Substitutions in a nanobody designed against bacterial uracil-DNA glycosylase

The target is a bacterial uracil-DNA glycosylase, or possibly one domain of it: MNDICPNAEKCPIFTGILKDKSFTTKAYKEQYCEAGIEAIKKCKRYQCKQRFGKVPENLLPNSGMSLDEIQKENNW

The starting binder is this nanobody (VHH): EVQLVESGGGLVQAGGSLRLFCAASGFTSGHFLDAWLRQAPGKRREWVALIYSNGDIFYAKSVKDRFTISRDNAKNTVSLQMNSLKPEDTAIYFCAKSSNPFAPNSFSWGQGTQVTVSS

Residues are numbered sequentially along each chain, not by an antibody scheme. The site centres on a helical stretch of the target that includes F23, T24, A27, Y28, Q31 and Y32, flanked by loops carrying L18, N58, L60 and N62. At the start, the binder's A35, L37, W47, L50, F107 and W109 gather around target F23, its CDR2 meets target Y28 and N62, and its CDR1 and CDR3 both reach target L60. All structures and binding effects described here are computed predictions, and none is measured.

1. Does A35M retain, exceed or fall short of the binding of the starting design? It is predicted to fall short. Binder A35, in CDR1, rests its methyl group against target F23. The variant cannot be placed reliably on the target, but a long methionine may be too much for a spot where several side chains already share one ring. The start remains the incumbent, meaning the best design so far, on which the next trial is built.

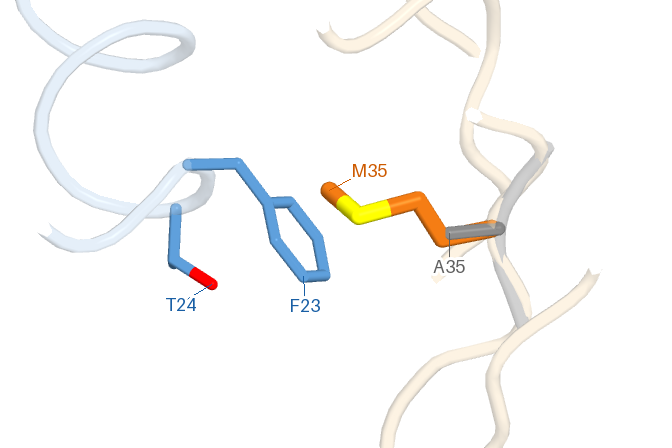
A35M is overlaid on the earlier design's pose, with the old side chain gray, the new one orange, and target F23 and T24 blue. In every panel, a dashed line is a polar contact in that particular model; the description keeps to bonds found in a majority of the models.

2. Are L33Q and D56N tolerated together without loss of affinity? No, the prediction is that affinity is lost. Binder L33 in CDR1 only grazes target T24, while D56 in CDR2 hydrogen bonds to target N62. A neutral amide might accept that bond less well than a carboxylate, but the new contacts are uncertain and neither substitution can be blamed alone. Both are dropped.

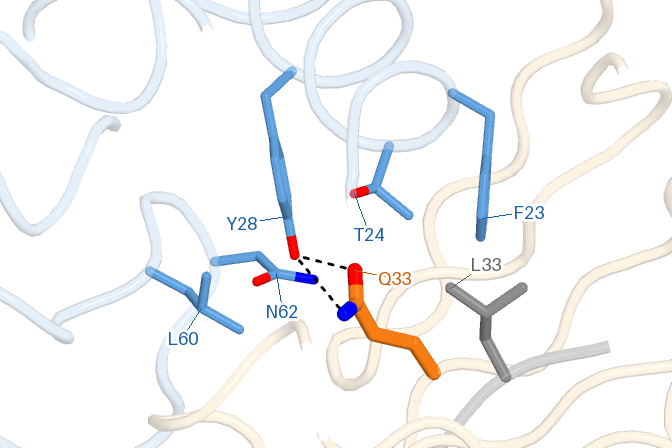
L33Q is shown with target F23, T24, Y28, L60 and N62.

3. Could F58Q weaken the interaction with the target? Yes, it is expected to. The ring of binder F58, in CDR2, lies against target Y28, Q31, Y32 and N62. No dependable model shows where the glutamine goes, though a flexible polar chain is probably a poor replacement for a flat, nonpolar face beside two tyrosines. F58 stays.

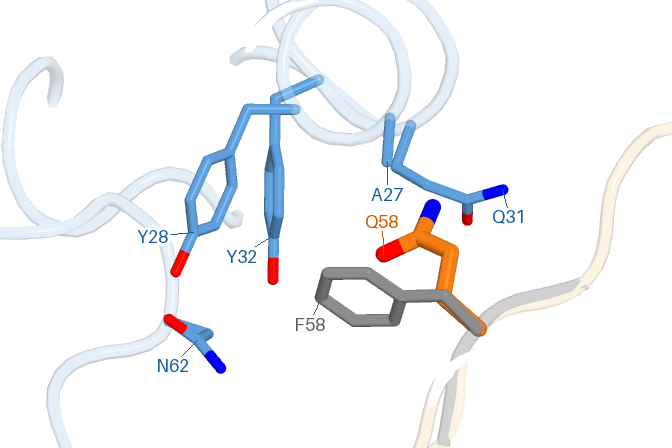
F58Q is laid onto the earlier pose beside target A27, Y28, Q31, Y32 and N62.

4. How does A35D look for binding? Poor, as computed binding deteriorates. The substitution puts a charge where the binder's alanine touches target F23. The bound arrangement is unresolved, but taking a carboxylate out of water to face a hydrophobic ring is generally costly. Together with A35M, this suggests a need for something both small and nonpolar, and alanine is kept.

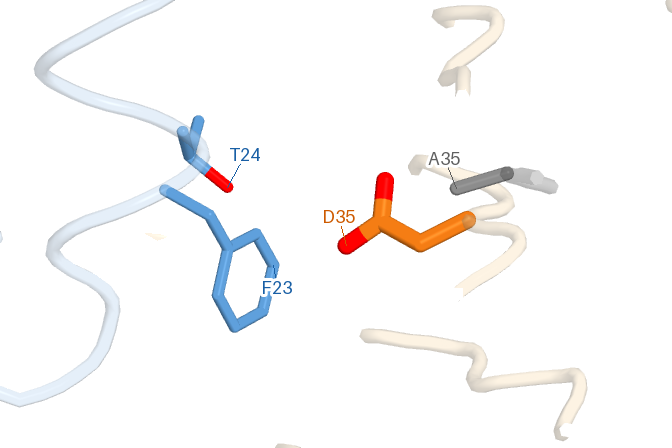
A35D is shown with target F23 and T24.

5. Does P104V match, surpass or trail the incumbent? It roughly matches it in predicted binding. Binder P104, in CDR3, has no lasting contact with the target in this design, which may be why replacing it matters little. The valine's own contacts cannot be assigned, and with no gain it is not carried forward.

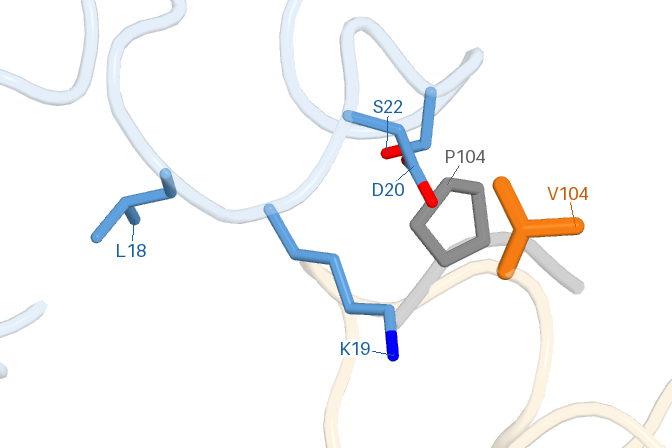
P104V is shown with target L18, K19, D20 and S22.

6. Can the binder take Y52S without losing affinity? No, modelled affinity falls. Binder Y52, in CDR2, both leans on target Y28 and hydrogen bonds to it. Serine keeps a hydroxyl but has neither the ring nor the reach, a plausible cause of the loss, although the variant's placement is in doubt. The incumbent stands.

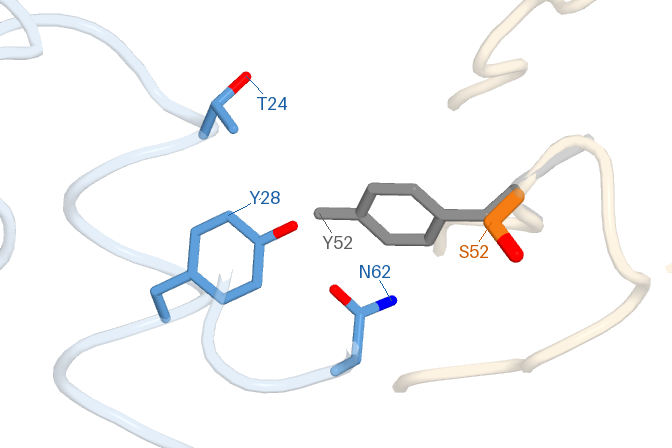
Y52S is superimposed on the earlier pose near target T24, Y28 and N62.

7. Might F58Y with P101A weaken the interaction? Yes, the pair is predicted to weaken it. Tyrosine adds a hydroxyl to the binder ring that meets target Y28, Q31, Y32 and N62. Alanine replaces a CDR3 proline that brushes target L18, T24 and L60. The hydroxyl may fit badly or the loop may become looser, but without a trustworthy structure or separate variants these effects cannot be told apart. Neither is kept.

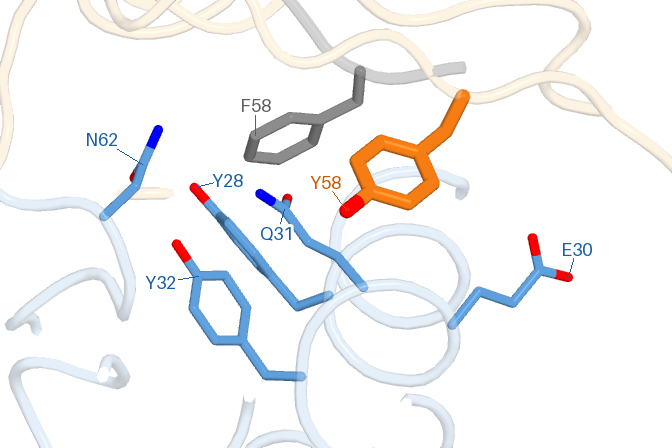
F58Y is shown with target Y28, E30, Q31, Y32 and N62.

8. How do F102Y and P104D look together? Unremarkable, with predicted binding about unchanged. Binder F102 in CDR3 sits against target L18, N58 and L60, whereas P104 has no regular partner. Tyrosine could preserve the aromatic packing while aspartate stays in water, but the modelling is too uncertain to confirm either. The incumbent continues without them.

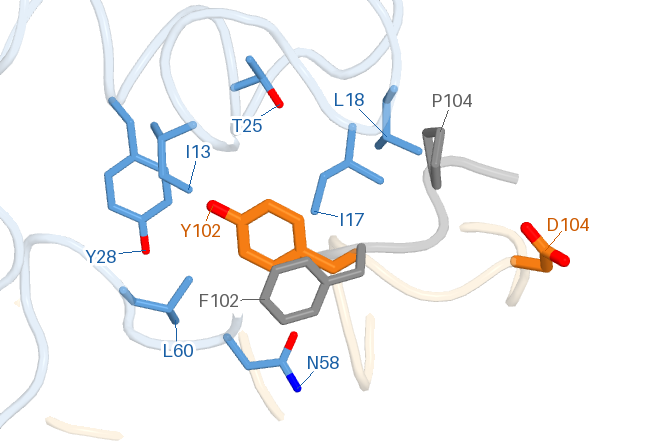
F102Y and P104D are shown with target I13, I17, L18, T25, Y28, N58 and L60.

9. Does L33Y bind as well as the incumbent, better or worse? Worse, by prediction. The binder's leucine makes only glancing contact with target T24, and a large aromatic side chain evidently does not turn that into an advantage. No clear bound arrangement emerges, so contacts do not explain the loss. The substitution is set aside.

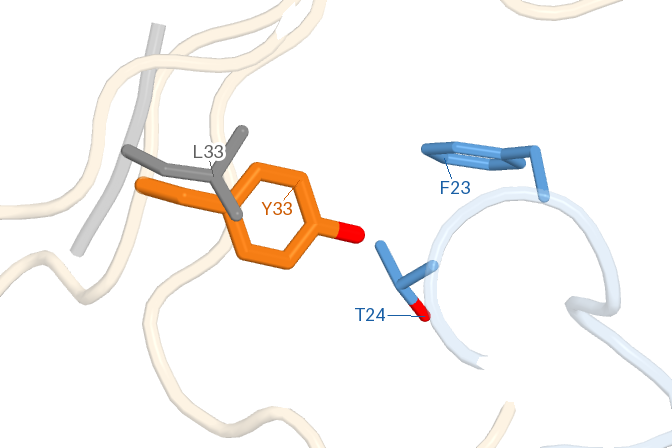
L33Y is shown with target F23 and T24.

10. Is Y52A tolerated with affinity intact? No, computed affinity drops. A methyl group cannot be expected to reproduce the packing of binder Y52 on target Y28, and it offers no hydrogen bond. This variant also lacks a reliable model, but serine and alanine both lose, which points to the missing ring as the shared cause. Alanine is not adopted.

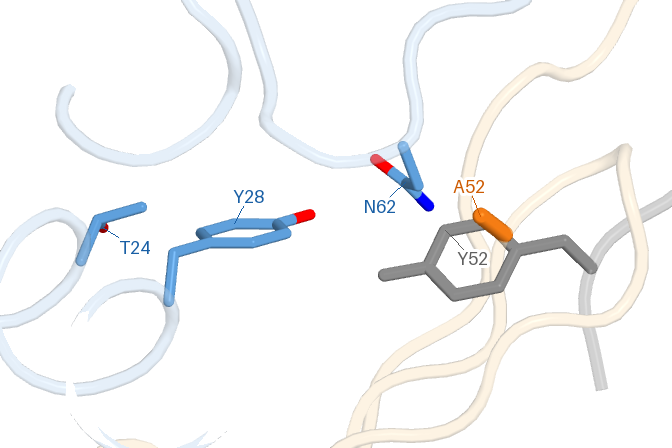
Y52A is shown with target T24, Y28 and N62.

11. Could L33K loosen the binder's hold? Yes, a weaker interaction is predicted. The light touch of binder L33 on target T24 is traded for a long, positively charged side chain whose position is undetermined. The target has lysines of its own in this stretch, including K21 and K26, so repulsion is one possible reason. The incumbent is unchanged.

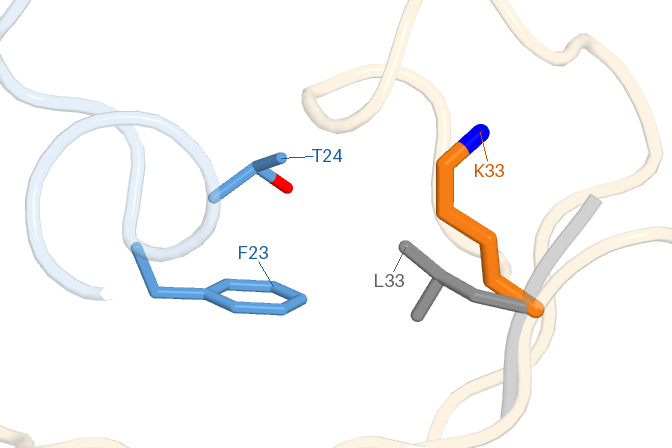
L33K is laid onto the earlier pose next to target F23 and T24.

12. How does Y52F look for binding? Promising, as predicted binding improves. Binder F52 still packs against target Y28 but gives up the hydrogen bond. Elsewhere, binder P101 gains a backbone-to-backbone hydrogen bond with target K19, and binder F107 comes against target D20. Set beside the serine and alanine results, this suggests that the ring is what counts and that removing the hydroxyl lets the interface settle differently. Y52F enters the incumbent.

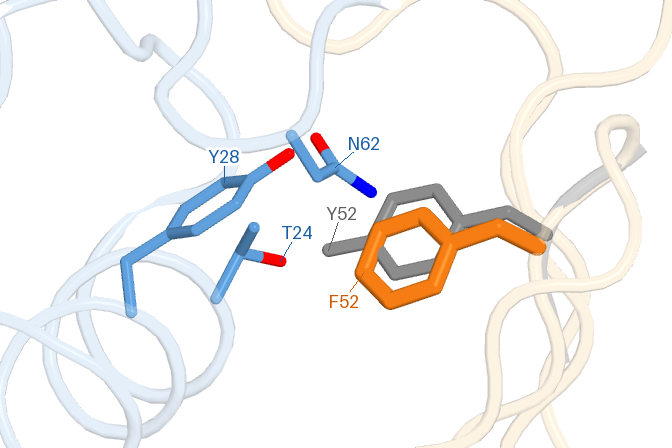
Y52F is shown with target T24, Y28 and N62.

13. Does L50W retain, exceed or fall short of the incumbent's binding? It is predicted to fall far short. Binder L50, in CDR2, belongs to the cluster around target F23. The variant finds no convincing placement, and the likely inference is that an indole overfills a space suited to leucine, much as methionine may at position 35. L50 stays.

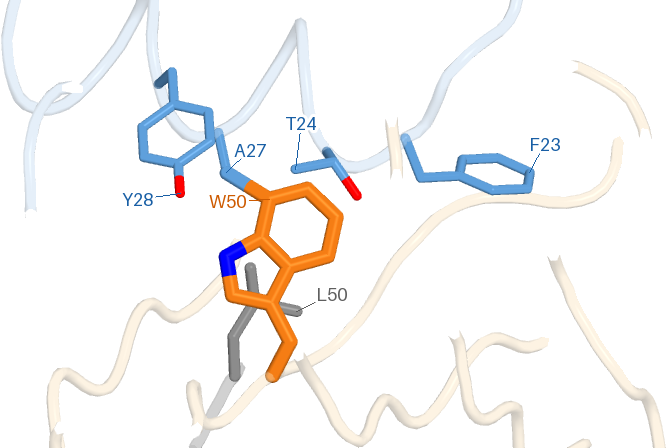
L50W is shown with target F23, T24, A27 and Y28.

14. Are N100S and F107I tolerated without loss of affinity? Yes, and modelled affinity even improves. Both lie in the binder's CDR3. Position 100 has no consistent target contact before or after, while I107 keeps the packing on target F23 and loses that on D20 in this model. A compact, branched side chain may fit better against F23, or serine may help the loop indirectly. The credit belongs to the pair, and both join Y52F in the incumbent.

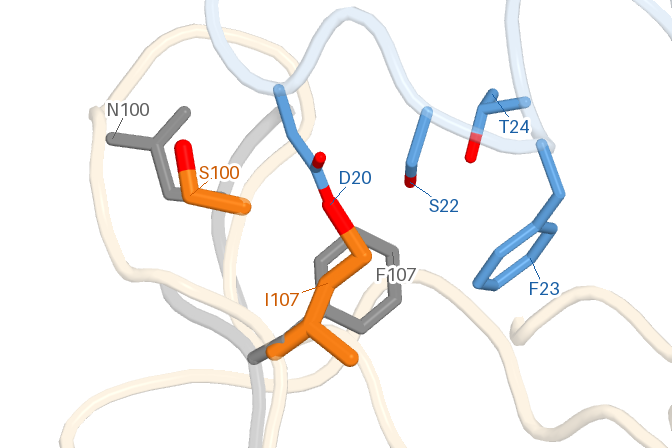
F107I and N100S are shown with target D20, S22, F23 and T24.

15. Could F58H weaken the interaction? Yes, and the predicted loss is large. Histidine keeps a flat ring where binder F58 meets target Y28, Q31, Y32 and N62, but that ring is smaller and more polar. Its contacts cannot be established. As with glutamine, the result suggests that this patch prefers a nonpolar surface, and phenylalanine is retained.

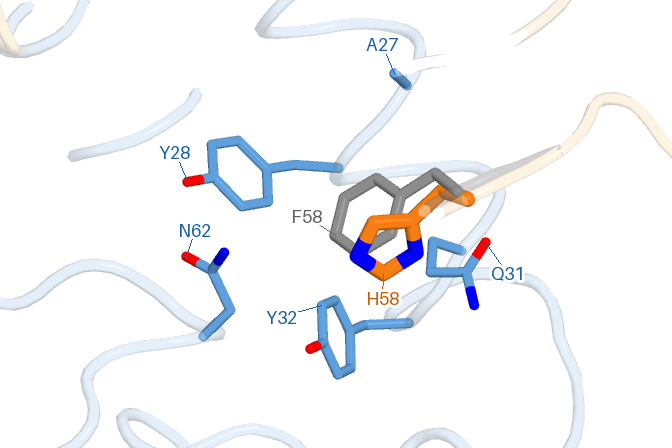
F58H is overlaid on the earlier pose among target A27, Y28, Q31, Y32 and N62.

16. What is the outlook for L33E? Favorable, with computed binding improved. In the current incumbent, binder L33 lies against target F23, whereas glutamate packs on target T24 and hydrogen bonds to it. Binder F32 and F52 also come into contact with T24, and binder N105 gains a backbone hydrogen bond to target D20. A carboxylate is a good acceptor for a threonine hydroxyl, and its charge may suit this lysine-rich stretch. That would fit the losses with lysine, tyrosine and glutamine, though those arise in an earlier design and glutamine comes paired with D56N. L33E is carried forward.

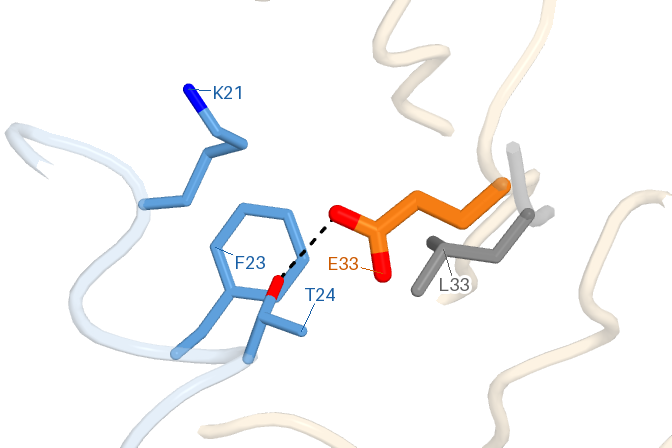
L33E is shown with target K21, F23 and T24.

17. Does E33Y with S100D equal, beat or trail the incumbent? It trails in predicted binding. Binder Y33 keeps a hydrogen bond to target T24 and packs on both F23 and T24. Binder position 100, which by now has a backbone hydrogen bond to target K21, keeps it as aspartate, and P101 gains one to the same lysine. However, binder A35 and L50 lose contact with target F23, and F32 with T24. The bulky tyrosine may push its neighbours off the helix, consistent with L33Y, although S100D could contribute. Neither is kept.

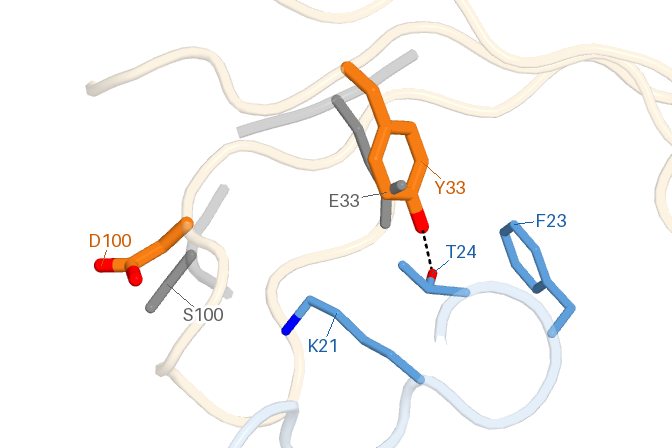
E33Y and S100D are shown with target K21, F23 and T24.

18. Can F58W and S106N be made without costing affinity? No, predicted affinity falls sharply. Tryptophan enlarges the binder ring facing target Y28, Q31, Y32 and N62, and asparagine replaces a CDR3 serine that hydrogen bonds to target K21. The other losses at position 58 make tryptophan a suspect, but there is no credible model of the complex, and disturbing the bond to K21 may matter too. The incumbent holds.

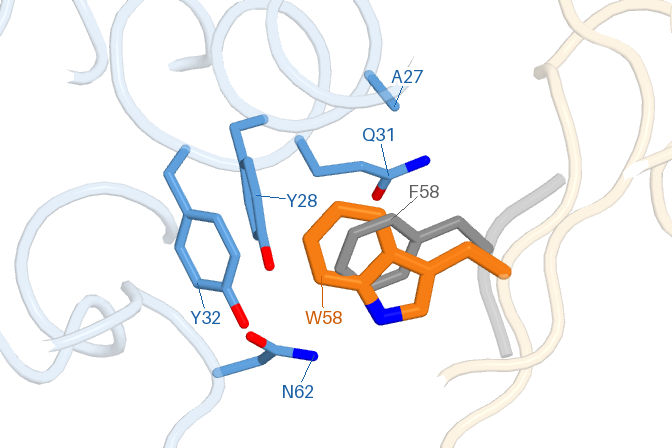
F58W is shown with target A27, Y28, Q31, Y32 and N62.

The best design overall comes from trial 16 and carries L33E, Y52F, N100S and F107I. It is predicted to bind far better than the start, and its interface is modelled with moderate confidence.

Its sequence is: EVQLVESGGGLVQAGGSLRLFCAASGFTSGHFEDAWLRQAPGKRREWVALIFSNGDIFYAKSVKDRFTISRDNAKNTVSLQMNSLKPEDTAIYFCAKSSSPFAPNSISWGQGTQVTVSS

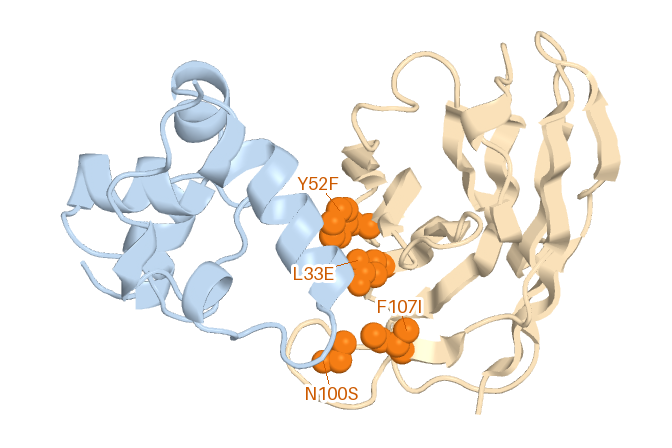
The whole final complex has the target in pale blue and the binder in pale orange, with side chains that differ from the start as orange spheres.

What does this target want from a binder? The predictions favor a close-fitting hydrophobic cradle for target F23, formed by binder A35, L37, L50, I107 and W109, with W47 lying along the same helix. Around target Y28, they favor plain phenyl rings at binder positions 52 and 58. Facing target T24, glutamate is the best of the residues tried at position 33. Polar contacts border this core in the final model: binder N54 and D56 hydrogen bond to target N62, and CDR3 to target D20 and K21, largely through its backbone. Binder F102 covers target I17, L18, N58 and L60, and positions 102 and 104 show some latitude, at least in the starting design.

The predictions disfavor extra bulk at binder positions 35 and 50, a negative charge at 35, lysine or tyrosine at 33, and loss of the ring at 52. Every variant that replaces F58 also fares worse, whether alone or paired. Above all, they favor preserving the packing around target F23 and Y28, even at the price of a hydrogen bond.